Student: The target is a DUF937 domain-containing protein from Echinicola.

Target sequence: MINEILKNVGPEVISKITGQFGLSEEQASKAVDTTQESLTATATKEAAGGNIDGLLNMINQGSGAAGGSMFQKFAGNLASDYISKLGISEGIAQQISNFVLPLVLDKIMGQTGGNAGKGDLMKLIGGSAGDILKGKAGDMLGGLGNMFK

Starting minibinder: SLSLEDQLLIVLIKMKNALKSMHNLLYNGLATEKTTKKFIKDMKKLKKDFNYYMEKFDEIFEKMTEKQIQKYFKLIVENIDTIEKIMEIISN

Modelled complex:
């Protein structure tokens, strides 16, 4: 579900990242994938920790959630993931994070009509949680394979 | 015959146990300079077992609705967290 959101906003993200932040198209494409992974992981962790109401409040506000504590958690994690995955500076990563996250939230709010419930949240992250586990498992198995040559 | 929910629960628990065993084995093995033949054999078996259950997870998860999956989010996150701990060890 988050991957469908990023499919819709992906071209705008890529255009901004290459045009305004001066990154390569490869880095911009990787940023879209990184965004999906980061947002899904943070949402899954917050949901597992019982922060469903905080998540719903954020997605129902869209870009209006900017400056709130839940928004800052997502933006911070996203920036950190951009640094590690794209190899970019903290300043650039923070600028991209603060550009991308409001776009994604506005798209979610538009699709849910600003009245997202627990069921809508589960649609957003449920299938994606399995994709995250699969991706992490693949990375681990690859890393272990290198260890046992 | 087991429900999809029961099958998912069993698979997630099997993955959890394999990951905990891998984590413990890596943590203890990396505390020494030497990797024994037994360590390598045990790690290969755990990797194979985990991969088998990961494939079963993928098959089962694909068939479930997001509402059915919700009650397993905590266990999914536990598995992700253990994987991340393993990745920290092998990247040092």
């Amino acid at each position: 579900m988050i991957n469908e959101i990023l499919k819709n906003v992906g071209p705008e993200v890529i255009s901004k990242i290459t045009g305004q932040f001066g990154l390569s198209e490869e880095q911009a494409s990787k940023a879209v994938d990184t965004t999906q992974e980061s947002l899904t992981a943070t949402a899954t962790k917050e949901a597992a920790g019982g922060n469903i109401d905080g998540l719903l409040n954020m997605i129902n506000q869209g870009s209006g959630a900017a400056g709130g504590s839940m928004f800052q958690k997502f933006a911070g994690n996203l920036a950190s993931d951009y640094i590690s995955k794209l190899g970019i500076s903290e300043g650039i990563a923070q600028q991209i994070s603060n550009f991308v996250l409001p776009l994604v939230l506005d798209k979610i709010m538009g699709q849910t009509g600003g009245n997202a419930g627990k069921g809508d949240l589960m649609k957003l992250i449920g299938g994606s949680a399995g994709d995250i586990l699969k991706g992490k498992a693949g990375d681990m198995l690859g890393g272990l394979g290198n260890m046992f040559k | 015959s087991l429900s999809l929910e029961d099958q998912l629960l069993i698979v997630l628990i099997k993955m959890k146990n394999a990951l905990k065993s891998m984590h413990n084995l890596l943590y203890n093995g990396l505390a020494t300079e030497k990797t024994t033949k037994k360590f390598i054999k045990d790690m290969k078996k755990l990797k194979k077992d985990f991969n088998y259950y990961m494939e079963k997870f993928d098959e089962i998860f694909e068939k479930m609705t997001e509402k059915q999956i919700q009650k397993y989010f905590k266990l999914i996150v536990e598995n992700i967290d253990t994987i991340e701990k393993i990745m920290e060890i092998i990247s040092n």

Tutor: All structures and binding outcomes here are computed predictions, without experimental support.

Student: Do N51D and Y72F make this a better binder?

Tutor: No, a worse one, by prediction. Binder Asn51, on helix 2, rests against target Leu141, and aspartate loses that contact. Position 72 has no steady partner either way. The binder shifts, losing some packing on target Met140 and Phe148 while gaining contacts elsewhere.

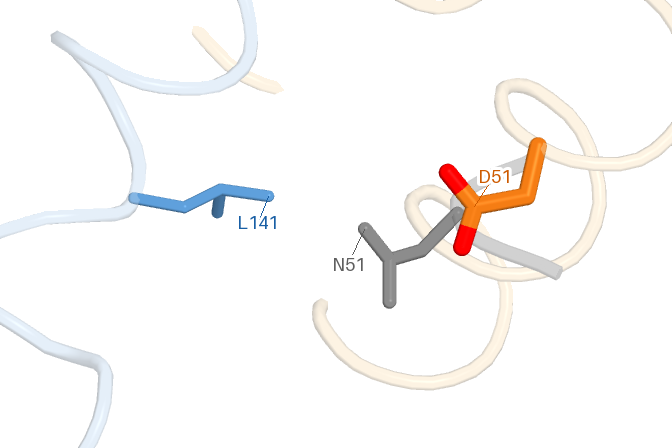
N51D beside target Leu141, with the old side chain gray, the new one orange and target residues blue. Dashes in these pictures mark polar contacts in a single prediction; the text counts only contacts that most of the models share.

Student: Do L12F and M54F leave binding unchanged?

Tutor: No, predicted binding goes down. On binder helix 2, Phe54 keeps methionine's contacts with target Leu133 and Lys134 but loses Ala137. Phe12, on helix 1, finds no steady partner. The pose shifts, perhaps to accommodate the rigid rings.

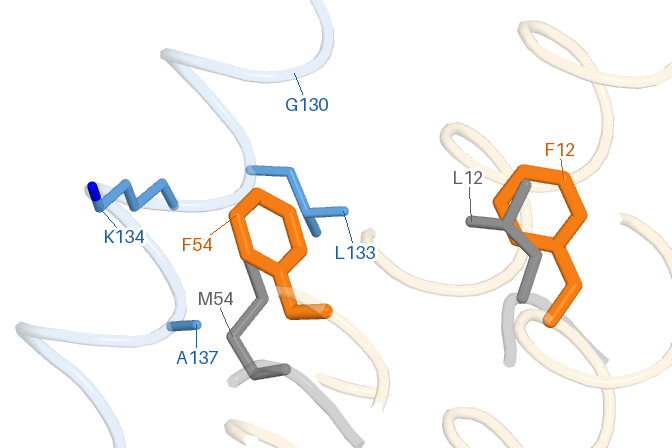
M54F and L12F with target Gly130, Leu133, Lys134 and Ala137.

Student: Suppose D58N and E66Y are introduced. What happens to binding?

Tutor: It is expected to weaken greatly. Neutral Asn58 cannot keep the binder's salt bridge to target Lys134, and Tyr66 puts a bulky ring where helix 3 meets target Met122, Lys123 and Gly126. The mutant has no reliable pose, so these causes are only inferred.

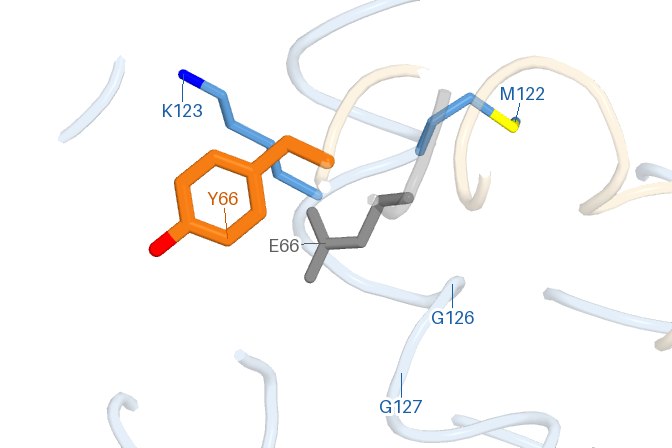
E66Y overlaid on the earlier pose, with target Met122, Lys123 and Gly126.

Student: Imagine the best design so far with only I76K and I90V. How does affinity compare?

Tutor: Predicted affinity is much lower. Both binder isoleucines lie on helix 3: Ile76 meets target Leu133, and Ile90 meets target Gly143, Leu144 and Met147. The new placement is uncertain, but adding charge and shortening a side chain could each spoil this nonpolar packing.

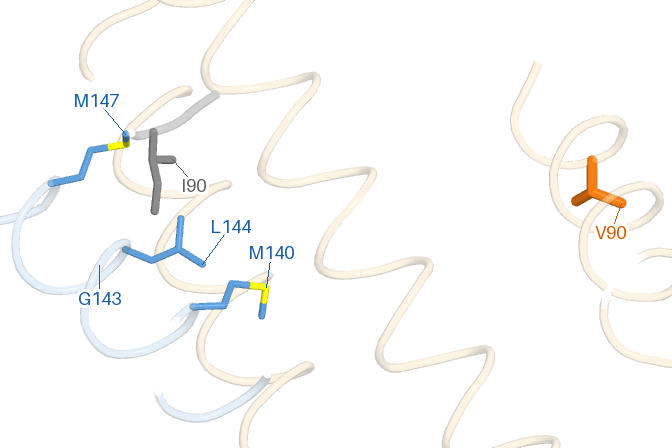
I90V overlaid on the earlier pose, with target Gly143, Leu144 and Met147.

Student: Does the mutant with L12R, I76T, E84R and I90V lose or gain affinity?

Tutor: It loses heavily in the prediction, with no dependable pose. Binder Glu84 pairs with target Lys136, which arginine would probably repel. Polar Thr76 may also suit target Leu133 poorly, though no mutation is isolated.

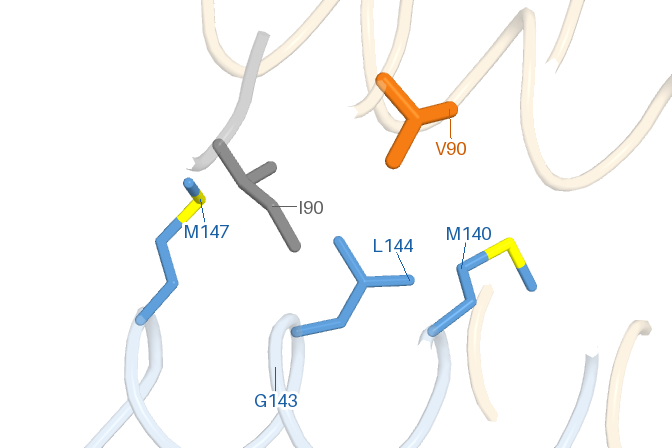
I90V overlaid on the earlier pose, with target Met140, Leu144 and Met147.

Student: If the binder carries K47Q and I86F, does binding get stronger?

Tutor: No, it is predicted to weaken. Binder Lys47 lies against target Leu141, and binder Ile86 against target Met140. Glutamine offers less hydrocarbon and phenylalanine needs more room, but their contacts cannot be assigned reliably.

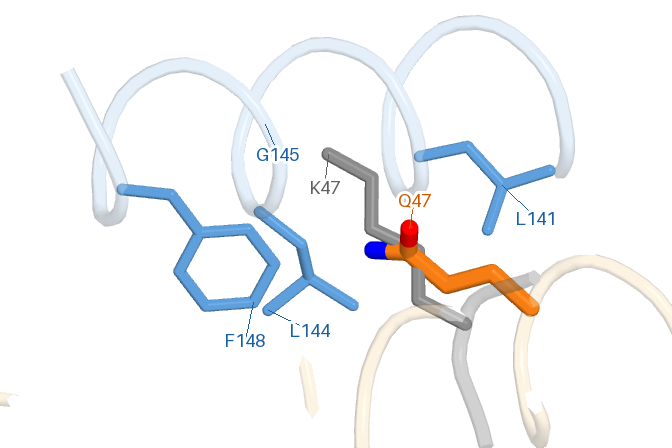
K47Q with target Leu141, Leu144 and Phe148.

Student: Do K47L, E66L, N79T and I86Y make a better binder?

Tutor: No, a far worse one, as modelled. Binder Asn79 only grazes target Leu133, but the other mutations replace established contacts. Tyr86 might crowd target Met140, although without a trustworthy pose the cause stays open.

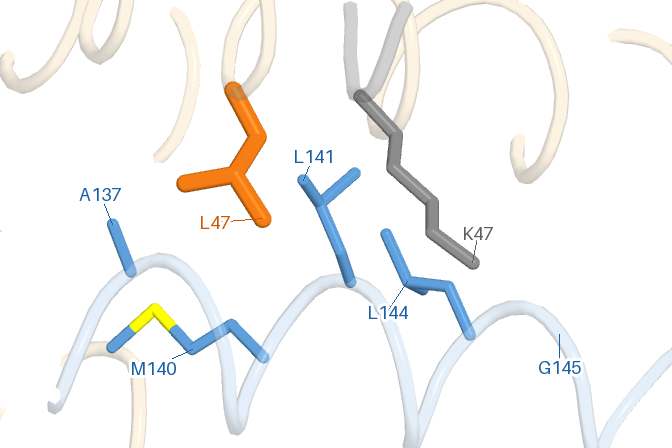
K47L with target Ala137, Met140 and Leu141.

Student: Do L19Y, E66N, I80V and E84Q leave binding unchanged?

Tutor: No, computed binding falls sharply, and the placement is unresolved. Binder Ile80 nestles among target Ile132, Leu133 and Lys136, so the smaller valine may leave a gap. Gln84 also removes the binder charge that pairs with that lysine.

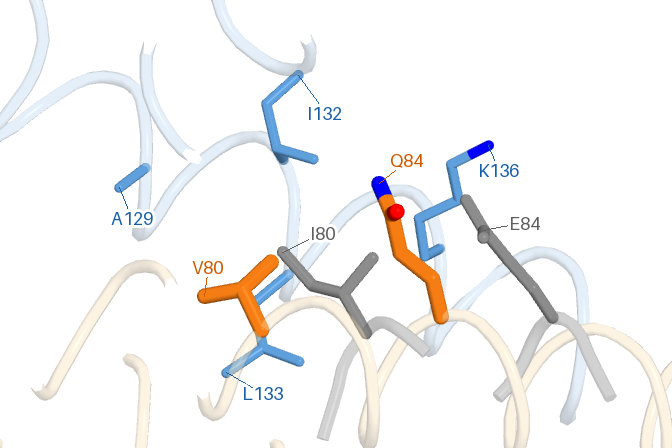
I80V and E84Q overlaid on the earlier pose, with target Ile132, Leu133 and Lys136.

Student: Suppose the mutations are F61H, Q70N, I83Y and E84Q. What happens?

Tutor: Binding is expected to weaken greatly. Binder Phe61 covers target Gly127 and Gly130, while binder Ile83 fits against target Lys136, Ala137 and Met140. Polar histidine and bulky tyrosine may disturb those fits, and Gln84 cannot form the salt bridge. No clear pose emerges to check this against.

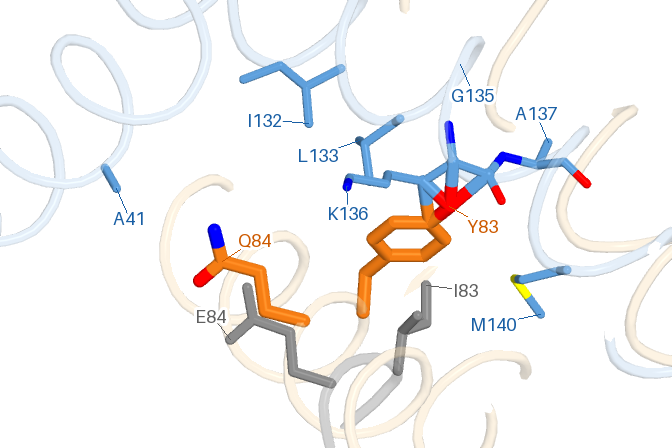
I83Y and E84Q with target Lys136, Ala137 and Met140.

Student: Imagine a version differing only by F50M, F61S, I86Y and I90W. How does its affinity compare?

Tutor: It is predicted to be much lower, with uncertain geometry. Binder helix 2 loses aromatic rings, including the one against target Ala137, Met140 and Leu141, while helix 3 gains large ones. That could leave hollows on one side and crowding on the other.

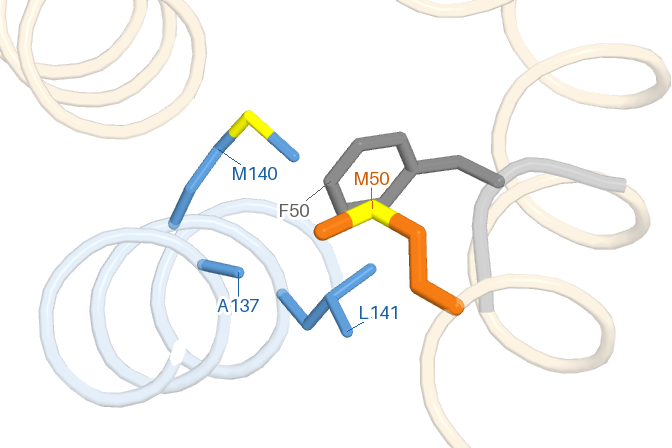
F50M overlaid on the earlier pose, with target Ala137, Met140 and Leu141.

Student: Does the mutant with F50R and E66K gain or lose affinity?

Tutor: It loses a great deal of predicted affinity. Binder Arg50 brings charge to a nonpolar patch, and Lys66 puts positive charge near target Lys123. Both are plausible penalties, though the mutant cannot be placed with confidence.

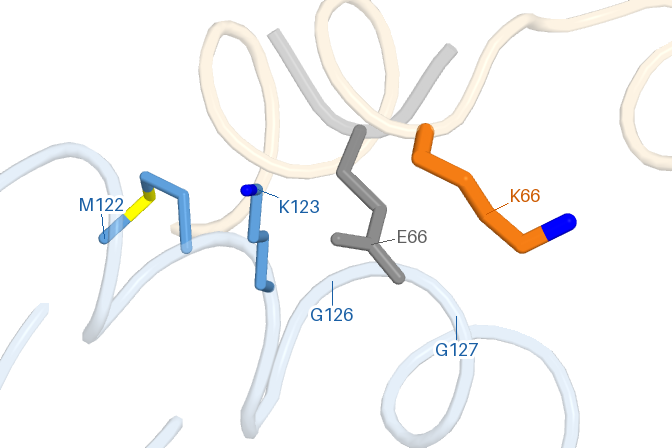
E66K overlaid on the earlier pose, with target Met122, Lys123 and Gly126.

Student: With L26K, E66N, I86S and I90V, does binding get stronger?

Tutor: No, modelled binding is far weaker. Binder Leu26, on helix 1, touches target Met147, and binder Ile86 touches target Met140. Lysine and serine probably make poor partners for these oily methionines, but the new contacts are unknown.

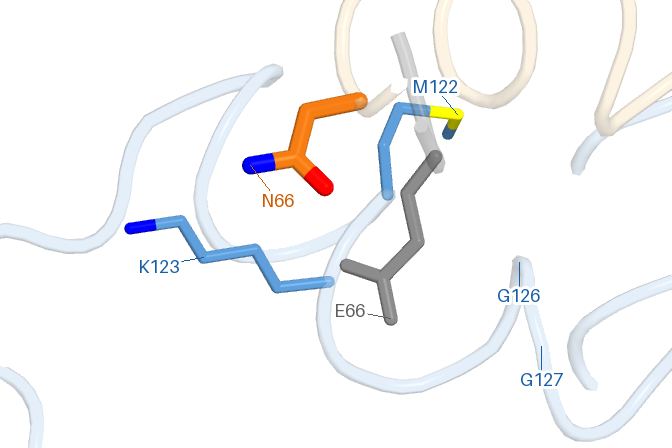
E66N overlaid on the earlier pose, with target Met122, Lys123 and Gly126.

Student: Do M54I and E84R make a better binder?

Tutor: No, the prediction is far worse, without a credible pose. Branched Ile54 may fit target Leu133, Lys134 and Ala137 less easily than flexible methionine, and Arg84 again reverses the binder's charge opposite target Lys136. The starting sequence remains the best design so far.

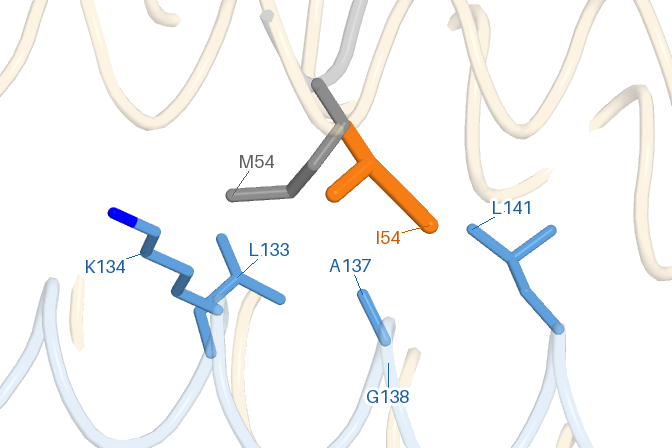
M54I overlaid on the earlier pose, with target Leu133, Lys134 and Ala137.

Student: Do M22Q and E66D leave binding unchanged?

Tutor: No, predicted binding goes up greatly, and both mutations carry forward. Binder residue 66 leaves target Met122, Lys123 and Gly126 to form a salt bridge with target Lys118. On helix 1, residue 22 gives up target Met140 and only brushes Leu144.

The whole binder shifts: its Glu33 and Thr36 take over from Phe39 and Ile40 against target Phe148. The gain may come from this new seating, and neither mutation can be credited alone.

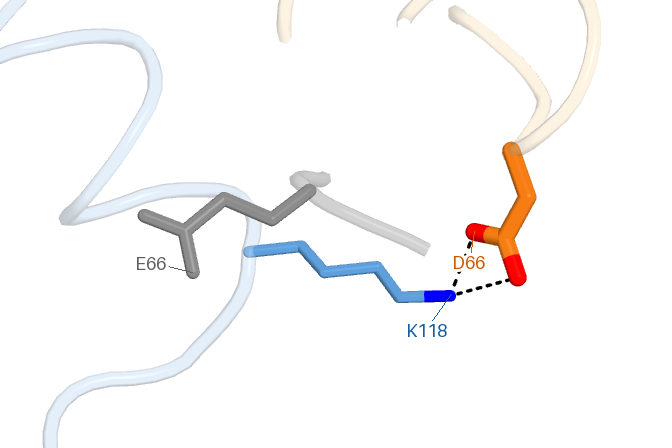
E66D with target Lys118, the old binder overlaid on the new pose.

Student: Suppose F73L and E84D are added to that design. What happens?

Tutor: Binding is expected to weaken, so neither is kept. Binder Phe73, on helix 3, spans target Thr44, Ala47, Ala48, Met122, Ile125, Gly126 and Ala129, whereas leucine reaches only Thr44. Binder Asp84 retains the salt bridge to target Lys136, making the lost ring the likelier cause, though it is not tested separately.

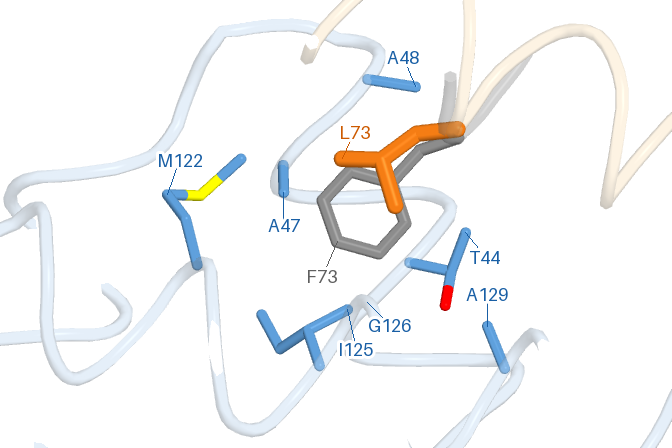
F73L with target Thr44, Ala48, Met122, Ile125 and Ala129.

Student: Imagine the best design so far with K47L, N51D, F57K and D66E. How does affinity compare?

Tutor: Predicted affinity is higher, and all four mutations are kept. On binder helix 2, residue 47 moves from target Lys134 to nonpolar Ala137, which suits leucine, while Asp51 turns a hydrogen bond with that lysine into a salt bridge. Lys57 largely gives up phenylalanine's packing on target Gly126 and Gly127.

The restored binder Glu66 loses the salt bridge to target Lys118 and rests on target Ile52, near the like charge of Asp53. Binder Met64 gains a backbone hydrogen bond to target Lys118. K47L and N51D both appear in earlier losing mutants, so their value may depend on the pose and accompanying mutations.

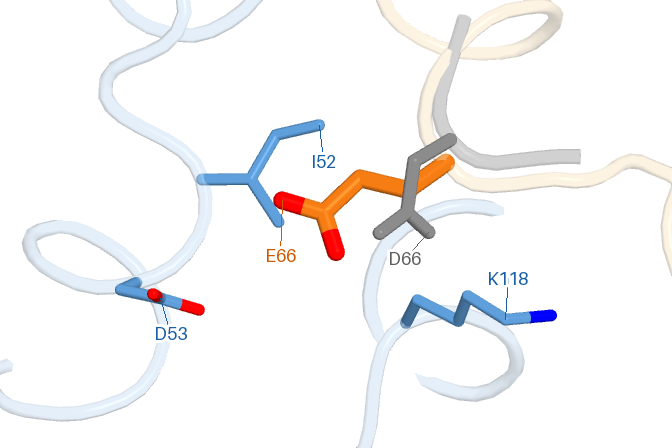
D66E with target Ile52, Asp53 and Lys118.

Student: Which design is best overall?

Tutor: That one, differing from the start by M22Q, K47L, N51D and F57K. Its predicted binding is far better than the start's, and its interface is modelled with confidence.

Final sequence: SLSLEDQLLIVLIKMKNALKSQHNLLYNGLATEKTTKKFIKDMKKLLKDFDYYMEKKDEIFEKMTEKQIQKYFKLIVENIDTIEKIMEIISN

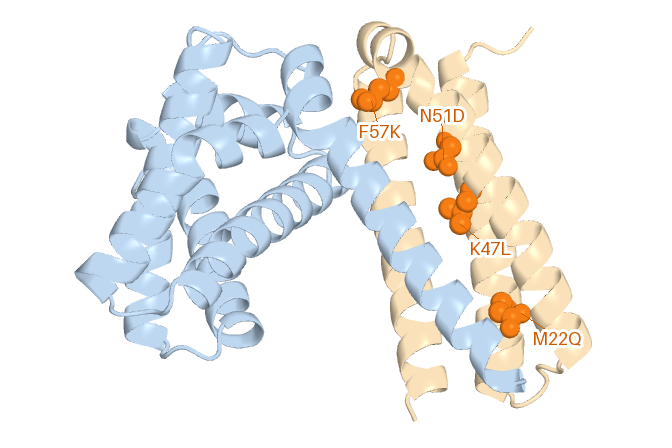
The final complex, with the target pale blue, the binder pale orange and side chains that differ from the start as orange spheres.

Student: What does this target want from a binder?

Tutor: The predictions favor a long nonpolar face. Binder Phe73 supplies a ring between the target helices bearing Ala48 and Met122, while binder Phe61 and Tyr72 cover target Met122 and Gly126. Along binder helix 3, Ile76, Ile80, Ile83, Ile86, Met87 and Ile90 follow the target's surface from Leu133 to Met147, helped by Phe39, Ile40, Met43 and Leu47 on helix 2.

They also favor acidic binder residues at 51 and 84, opposite target Lys134 and Lys136. Both improved designs have an acid at 66, though its salt bridge appears dispensable.

The predictions argue against shrinking binder Phe73, making position 84 positive, or putting polar or bulky aromatic residues in place of helix 3's contacting isoleucines. Since every mutant combines mutations, each of these preferences remains an inference.